The target is the urease accessory protein UreE from Bacillaceae: MIIEKIVTNIEQMAKEDLDKRHKEKVYLESAHLVKRIQRVTTDHGTEIGIRLKDPRDLVAGDVLFMDDKNMIIIDVLSDDLIIISPRSLQEMGTIAHQLGNRHLPAQFEEDEMLVQYDYLVEELLQELQIPFRREDRKVKQAFRHIGHSHES

The starting design is a 67-residue minibinder: MIEELKKIGRELIKKKKSFKITFEYDGKKSYIYVAANDDYAEDALEIALNFFRKNPEAKLIKITPLN

The predicted pose of the binder on its target:
């Protein structure tokens, strides 16, 4: 089976449309969401070739295949995250600047900054006395590196 | 659980002792770090309390002083 486009995302589906279908899952590490061309195997042993024509990343909940009774869905494995909860814009600016200088990919949700666990980041946050937690969490999209692309 | 954490956290802040809150969430052990040696330690504790208010399924395991 070859998949050349994403049908939809489960977040855009009505609950009754989701509930009436059996769900077959492709489990991906978050780092693999950027791979538009890859071979994967579902939790039922179905082999799928992903070959997306659109220039976009896969996202958690993307539907690869759907008919009246069945759907095949991307499910993202958890990452070991540091979730940073700065107490002010100045603290956020400080930590975002320091981690950006280290070329660490980050995501932001409301007033929190998410990075993958790194002992040196944990040490830095303790030294700077910035509140944080460590948590296994599924991200919706891949972490992308900054400062390494010189192509437009 | 939240009132117990608040009481212990405030005692550690009064003593200037940073601490780690170890908890279980989604079947895995995790932690929250609270810095207690600056003027904003109460704000850091409140952030931790809000995490447990938003996540009632999280279970407190222990509180470990770090200094």
């Amino acid at each position: 089976m070859i998949i050349e486009k994403i049908v939809t995302n489960i977040e855009q589906m009505a609950k009754e449309d989701l509930d009436k279908r059996h769900k077959e899952k492709v489990y991906l590490e978050s780092a693999h969401l950027v791979k538009r061309i890859q071979r994967v195997t579902t939790d039922h042993g179905t082999e799928i070739g992903i070959r997306l024509k659109d220039p976009r990343d896969l996202v958690a909940g993307d539907v690869l295949f759907m008919d009246d009774k069945n759907m095949i869905i991307i499910d993202v494995l958890s990452d070991d995250l540091i979730i940073i909860s700065p107490r002010s814009l100045q603290e956020m600016g400080t930590i975002a600047h320091q981690l950006g200088n280290r070329h660490l990919p980050a995501q932001f949700e409301e007033d929190e900054m998410l990075v993958q666990y790194d002992y040196l980041v944990e040490e830095l946050l303790q030294e700077l006395q910035i509140p944080f937690r460590r948590e296994d969490r599924k991200v919706k999209q891949a972490f992308r590196h900054i400062g390494h692309s010189h192509e437009s | 659980m939240i009132e117990e954490l608040k009481k212990i956290g405030r005692e550690l802040i009064k003593k200037k002792k940073s601490f780690k809150i170890t908890f279980e969430y989604d079947g895995k052990k995790s932690y929250i770090y609270v810095a207690a040696n600056d003027d904003y330690a109460e704000d850091a504790l409140e952030i931790a309390l809000n995490f447990f208010r938003k996540n009632p399924e999280a279970k407190l395991i222990k509180i470990t002083p770090l200094n």

The site on UreE centers on a strand running from Phe132 to Asp136 and the preceding loop, Gln129 to Pro131. Around them lie the helical residues Glu122, Leu125 and Gln126 and the loop residues Ser78, Ser85, Arg87 and Tyr117. Every target residue named here is numbered above 67, so lower numbers always belong to the binder.

All structures and outcomes are computed predictions, unconfirmed by measurement. Each candidate is made from, and compared with, the best design so far, called the baseline.

## Candidate 1

What does F51Y do in the binder's second helix, where Phe51 has no assignable contacts because the starting design lacks a reliable pose?

It is predicted to improve binding and becomes the baseline. Tyr51 rests against the target's Arg133. The added hydroxyl may suit these charged surroundings better than a bare ring does.

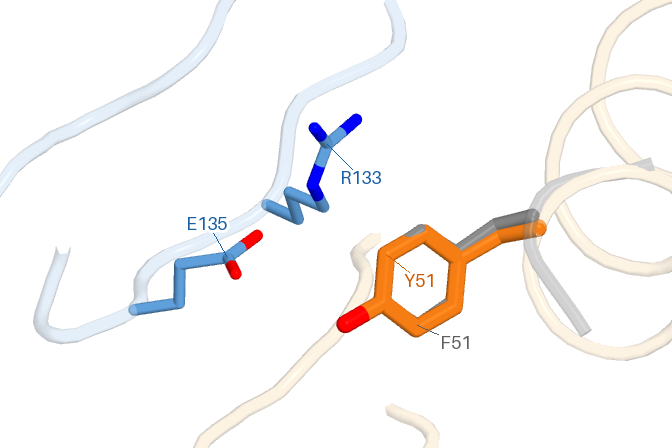
F51Y is shown near Arg133 and Glu135, with the old side chain gray, the new one orange and target residues blue. Dashes in these pictures mark polar contacts in a single prediction; the text follows the consensus of the predictions, so the two can differ.

## Candidate 2

Ser30, in the binder's second strand, lies against the target's Glu135. What happens when S30Q lengthens it?

The result is a large predicted loss, with no dependable placement on UreE. Glutamine is still polar, so its size is the likelier problem.

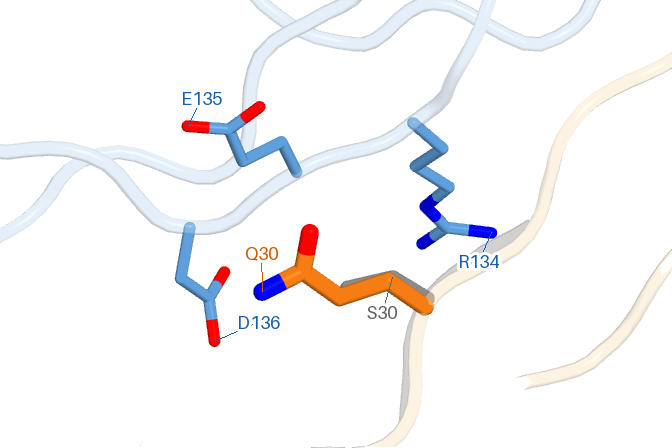
S30Q is shown beside target residues Arg134, Glu135 and Asp136.

## Candidate 3

How does S30Q+I32K+Y51R fare, given that Ser30 touches Glu135 while Ile32 and Tyr51 both lean on Arg133?

It underperforms badly in silico and has no trustworthy pose. New positive charges near Arg133 could be repelled, but S30Q alone already causes a large loss, so the other changes cannot be judged.

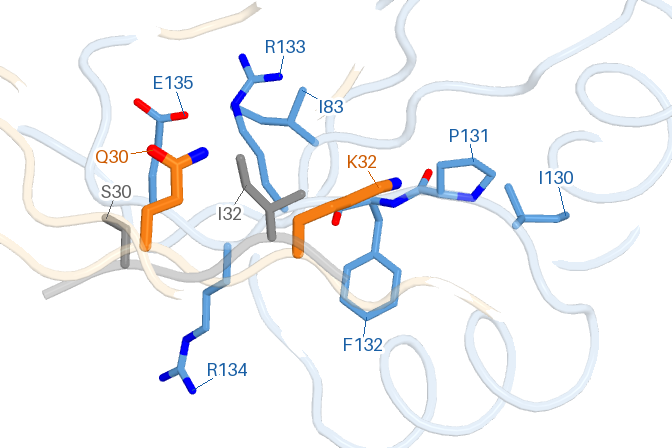
S30Q+I32K is laid onto the baseline's pose, near the target's Ile130 to Glu135.

## Candidate 4

Ile32 meets Arg133, Ala44 in the second helix sits against Pro131, and the loop residue Leu66 grazes Gln126. What comes of I32L+A44L+L66R?

The combination is computed to be strongly unfavorable, leaving the binder's position uncertain. Leucine at 44 may crowd Pro131, although that change is not tested alone.

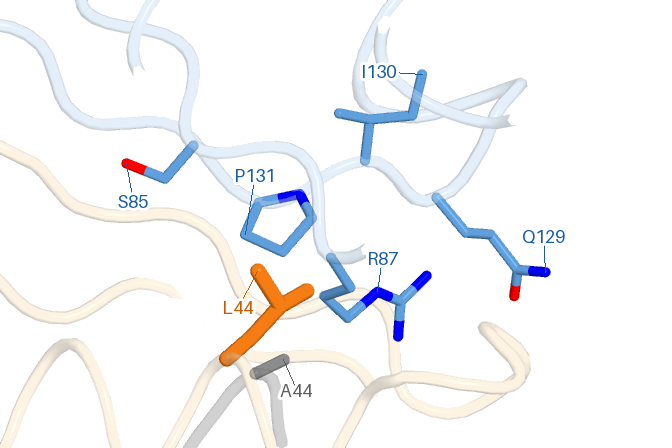
A44L is laid onto the baseline's pose, with target residues including Ser85, Arg87 and Pro131.

## Candidate 5

What if A44S adds a hydroxyl to the alanine resting on Pro131?

This brings a large predicted gain and is carried forward. Ser44 hydrogen-bonds to the target's Arg87. Elsewhere, Ser18, Tyr33 and the backbone of Asn37 gain hydrogen bonds to Gln129, while Ser30 loses touch with Glu135. Serine offers arginine a polar partner with little extra bulk, which plausibly helps the binder settle against the target's loop.

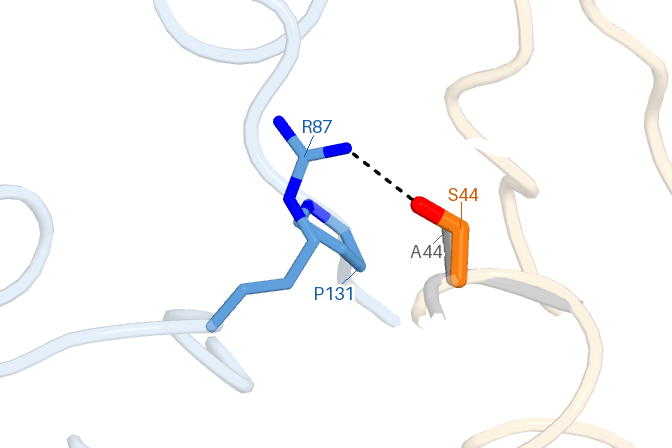
A44S is shown with the target's Arg87 and Pro131.

## Candidate 6

The binder's loop residues Ala35 and Asn37 both touch Gln129, the latter also through a backbone hydrogen bond, and Tyr51 meets Arg133. How does the more hydrophobic A35V+N37L+Y51F compare?

It is far inferior by the score. None of the new residues holds a consistent target contact, and Ser44 loses its bond to Arg87. Undoing F51Y probably contributes, but the loop changes may too.

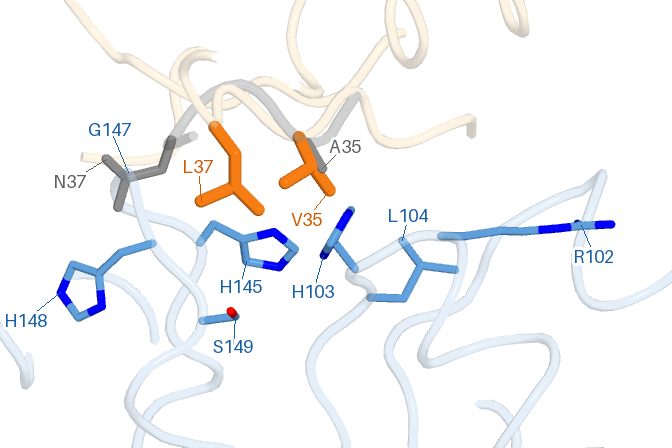
A35V+N37L is shown with the old binder laid onto the new pose, near target residues including Arg102, His103 and His145.

## Candidate 7

Tyr33 pairs its backbone with Phe132, contacts that residue and Gln126, and hydrogen-bonds to Gln129. Ser44 bonds to Arg87, and its helix neighbor Ile47 covers Ser85 and Pro131. What follows from Y33N+S44F+I47E?

The changes are predicted to impair binding severely, and no clear pose emerges. Losing a broad ring, replacing a small hydroxyl side chain with a bulky one, and putting charge against proline could each be responsible.

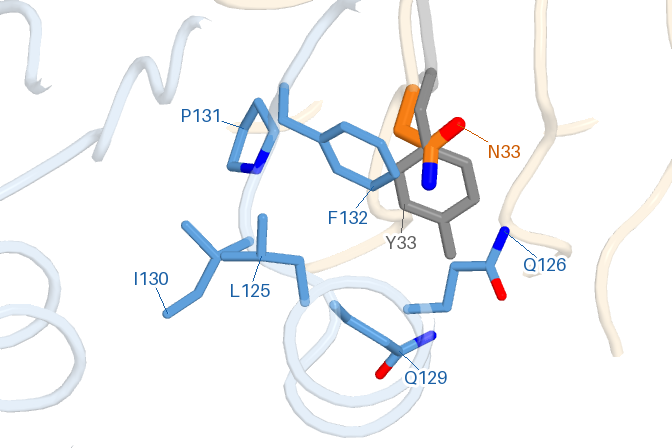
Y33N is shown among target residues including Gln126, Gln129 and Phe132.

## Candidate 8

Tyr25, in the binder's first strand, brushes Glu135, while Ile32 contacts Arg133 and Asp43 contacts Arg87. What is the effect of Y25F+I32V+D43N?

This candidate underperforms in silico. Val32 and Asn43 keep the same partners, but Phe25 has no lasting contact. Removing a negative charge beside Arg87 or trimming the side chain against Arg133 might matter, though the contacts single out no cause.

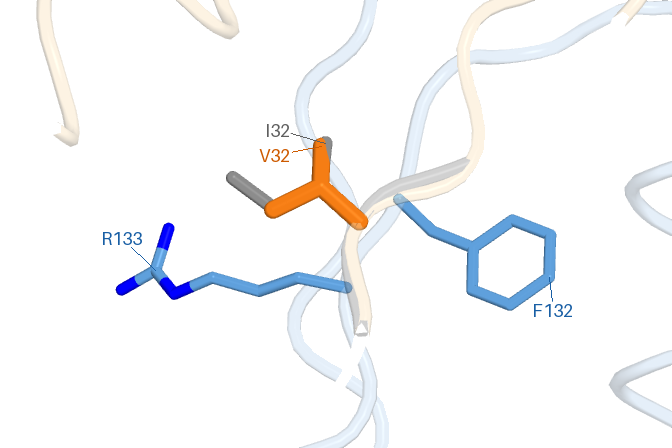
I32V is shown next to the target's Phe132 and Arg133.

## Candidate 9

Lys28, in the second strand, forms a salt bridge with Asp136. Tyr33 engages Gln126, Gln129 and Phe132, and Ile47 meets Ser85 and Pro131. Where does K28Y+Y33D+I47L lead?

It leads to a large predicted loss and an unresolved pose. As in candidate 7, a short polar residue replaces Tyr33, suggesting that the ring matters, although both cases include other changes.

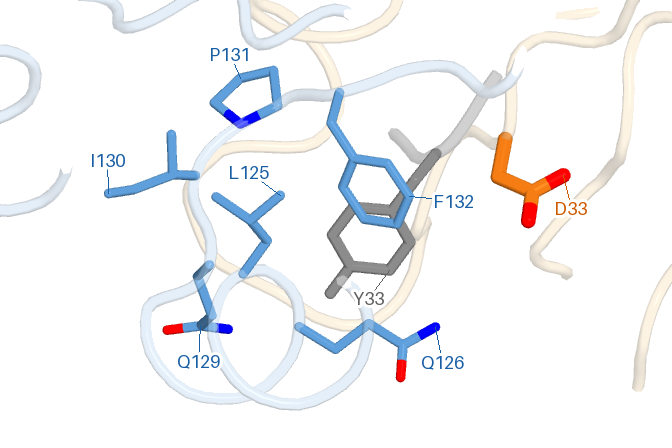
Y33D is shown with target residues including Leu125, Gln126, Gln129 and Phe132.

## Candidate 10

What happens when Y51L exchanges the aromatic side chain against Arg133 for an aliphatic one?

The change is computed to be highly unfavorable, and the binder can no longer be placed with confidence. Leucine probably lacks the reach and polar tip that suit this position.

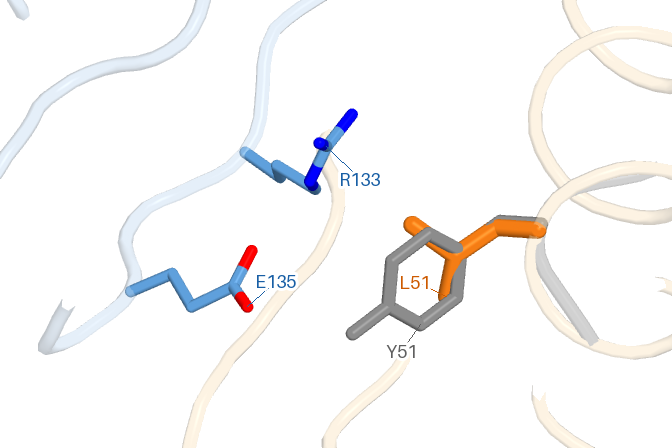
Y51L is shown near the target's Arg133 and Glu135.

## Candidate 11

Tyr25 only skims Glu135, while Ala35 and Asn37 lie against Gln129, with Asn37 also bonding through its backbone. How does Y25K+A35P+N37K perform?

It outperforms the baseline in silico, and all three changes are kept. Lys25 forms a salt bridge with Glu135, Pro35 spreads over Gln129, Ile130 and Pro131, and Lys37 preserves the contacts with Gln129. Lys20 gains a salt bridge to Glu122, Ser30 returns to Glu135 and Ser44 reaches Pro131, while Ser18 loses its bond to Gln129 and Asp43 leaves Arg87. Charge pairing and a stiffer loop may both help, but no single change can take the credit.

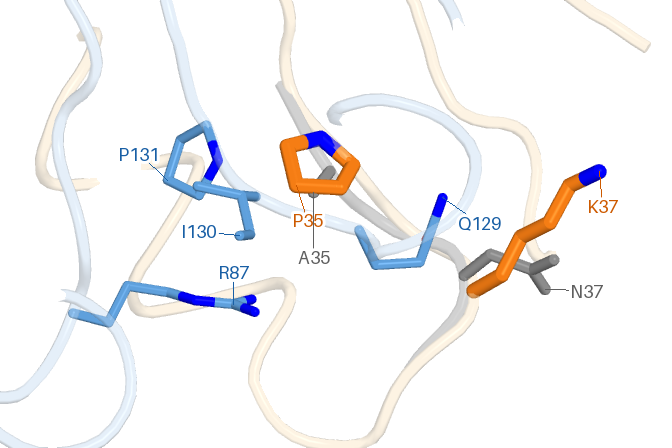
A35P+N37K is shown with the target's Arg87, Gln129, Ile130 and Pro131.

## Candidate 12

Asp38, in the binder's loop, makes a salt bridge with Arg87. What does removing its charge with D38S do?

The prediction is essentially unchanged, so the baseline stays. Ser38 only grazes Arg87 and Gln129, but Asp43 regains contact with Arg87 and may compensate.

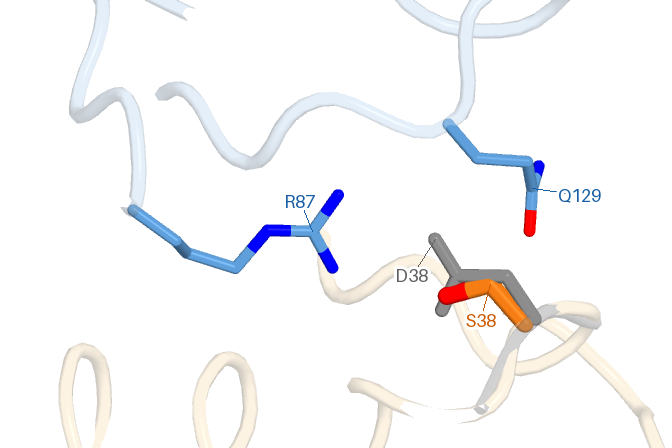
D38S is shown beside the target's Arg87 and Gln129.

## Candidate 13

In the same loop, Ala36 hydrogen-bonds to Gln129 through its backbone. How does A36S compare?

It is about level in silico and is not adopted. Ser36 makes the same bond, presumably because a backbone contact depends little on which small side chain is attached.

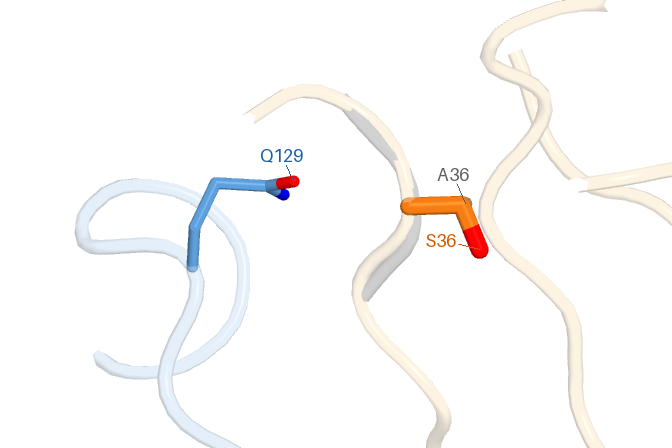
A36S is shown with the target's Gln129.

## Candidate 14

Tyr51 now hydrogen-bonds to Glu135 as well as resting on Arg133. What does Y51R do on its own?

It is computed to be roughly neutral, and tyrosine stays. Arg51 lies along Arg133 and forms a salt bridge with Glu135. That attraction may be offset by the like charge of Arg133, along with the loss of Lys25's salt bridge and Ile47's contact with Ser85. Unlike leucine, arginine shares tyrosine's long reach and polar end.

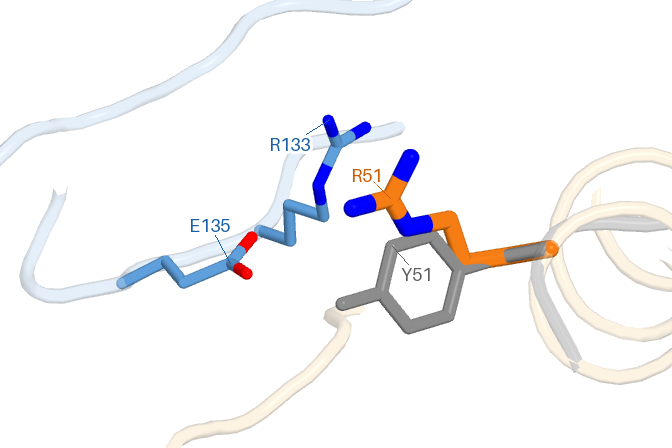
Y51R is shown alongside the target's Arg133 and Glu135.

## Candidate 15

With Ser30 against Glu135, what results from placing a hydrophobic side chain there through S30L?

The candidate is inferior by the score. Leu30 still touches Glu135, and Tyr33 gains contact with Ile130, but Glu135 loses its bonds to Lys25 and Tyr51, and Lys28 loses a hydrogen bond to Ser78. Together with S30Q, this suggests that bulk here disturbs the neighboring polar contacts.

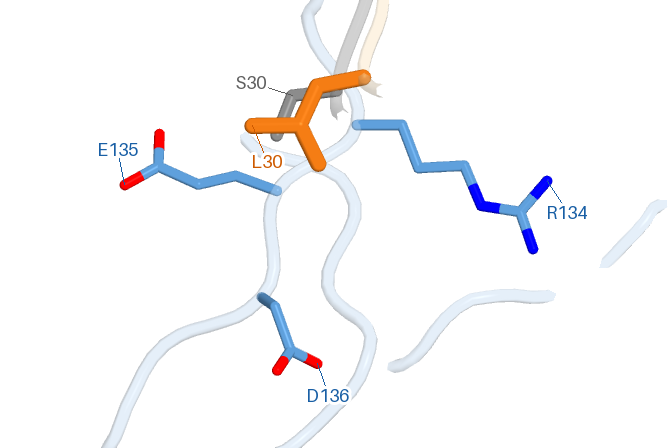
S30L is shown near the target's Arg134, Glu135 and Asp136.

## Candidate 16

Pro35 covers Gln129 to Pro131, the backbone of Lys37 bonds to Gln129, and Leu66 lightly touches Gln126. What does P35H+K37S+L66Y bring?

It is predicted to impair binding greatly. His35 hydrogen-bonds to Gln129 but leaves Ile130 and Pro131, Ser37 merely brushes Gln129, and Tyr66 settles against Gln126. Tyr33 takes over Glu122 from Lys20 and Tyr31, and Tyr31 also loses contact with Phe132. The new contacts apparently do not repay a poorer fit along the target's loop.

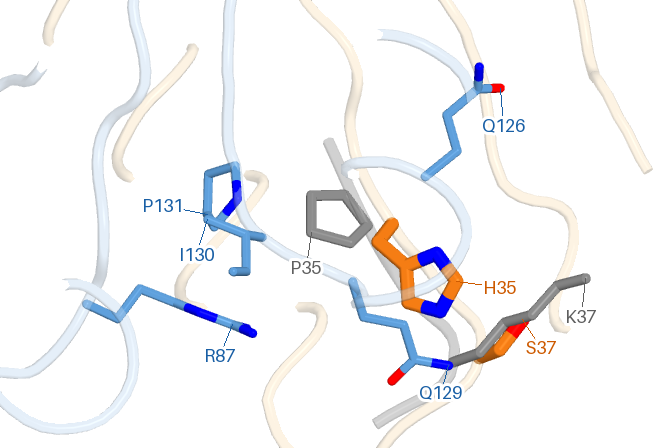
P35H+K37S is shown with target residues including Gln129, Ile130 and Pro131.

## Candidate 17

Lys20, in the first strand, forms a salt bridge with Glu122. What happens with K20Y?

There is no appreciable predicted gain or loss, and lysine is retained. Tyr20 hydrogen-bonds to Glu122 and Gln126 and touches Phe132. Tyr31 trades its contact with Phe132 for packing against Glu122 and a hydrogen bond to Arg134, while Lys28 slips off Asp136. These exchanges seem to balance.

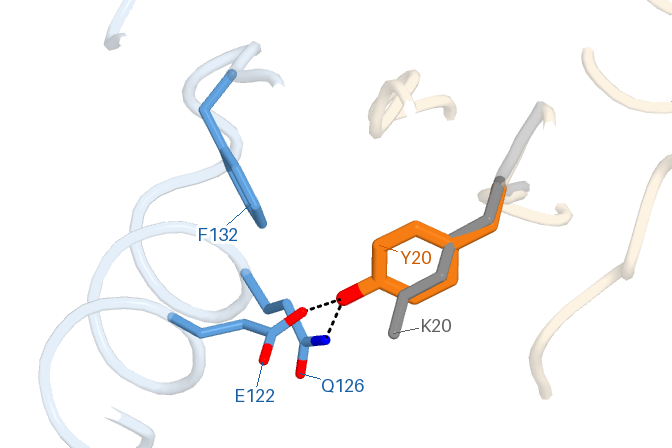
K20Y is shown with the target's Glu122, Gln126 and Phe132.

## The resulting design

Candidate 11 is the best overall and far outperforms the start in silico. It carries Y25K+A35P+N37K+A44S+F51Y, and its interface is modelled with confidence.

Its sequence is: MIEELKKIGRELIKKKKSFKITFEKDGKKSYIYVPAKDDYAEDSLEIALNYFRKNPEAKLIKITPLN

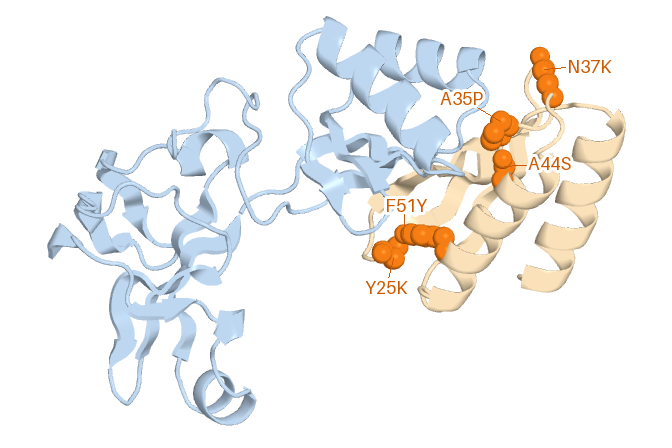
The whole final complex is shown with the target pale blue, the binder pale orange and side chains that differ from the start as orange spheres.

## What this target wants

The predictions favor a binder strand that pairs with the target's, with Tyr31 and Tyr33 bonding backbone to backbone with Arg134 and Phe132, and hydrophobic Ile32 lying against Arg133. In the following loop, Pro35 covers Gln129 to Pro131, while the backbones of residues 36 and 37 hold Gln129.

Single changes give the clearest preferences: a small hydroxyl side chain at 44 for Arg87, a small residue at 30, and a long one with a polar tip at 51 for Arg133 and Glu135. Lysines at 20, 25 and 28 complement the target's Glu122, Glu135 and Asp136. Not every salt bridge is needed, since tyrosine at 20 and serine at 38 are each tolerated.

The predictions disfavor bulk at 30, and leucine or phenylalanine at 51. With less certainty, because the changes come in combinations, they also argue against large residues at 44, short polar replacements for Tyr33, and giving up the loop's fit around Gln129.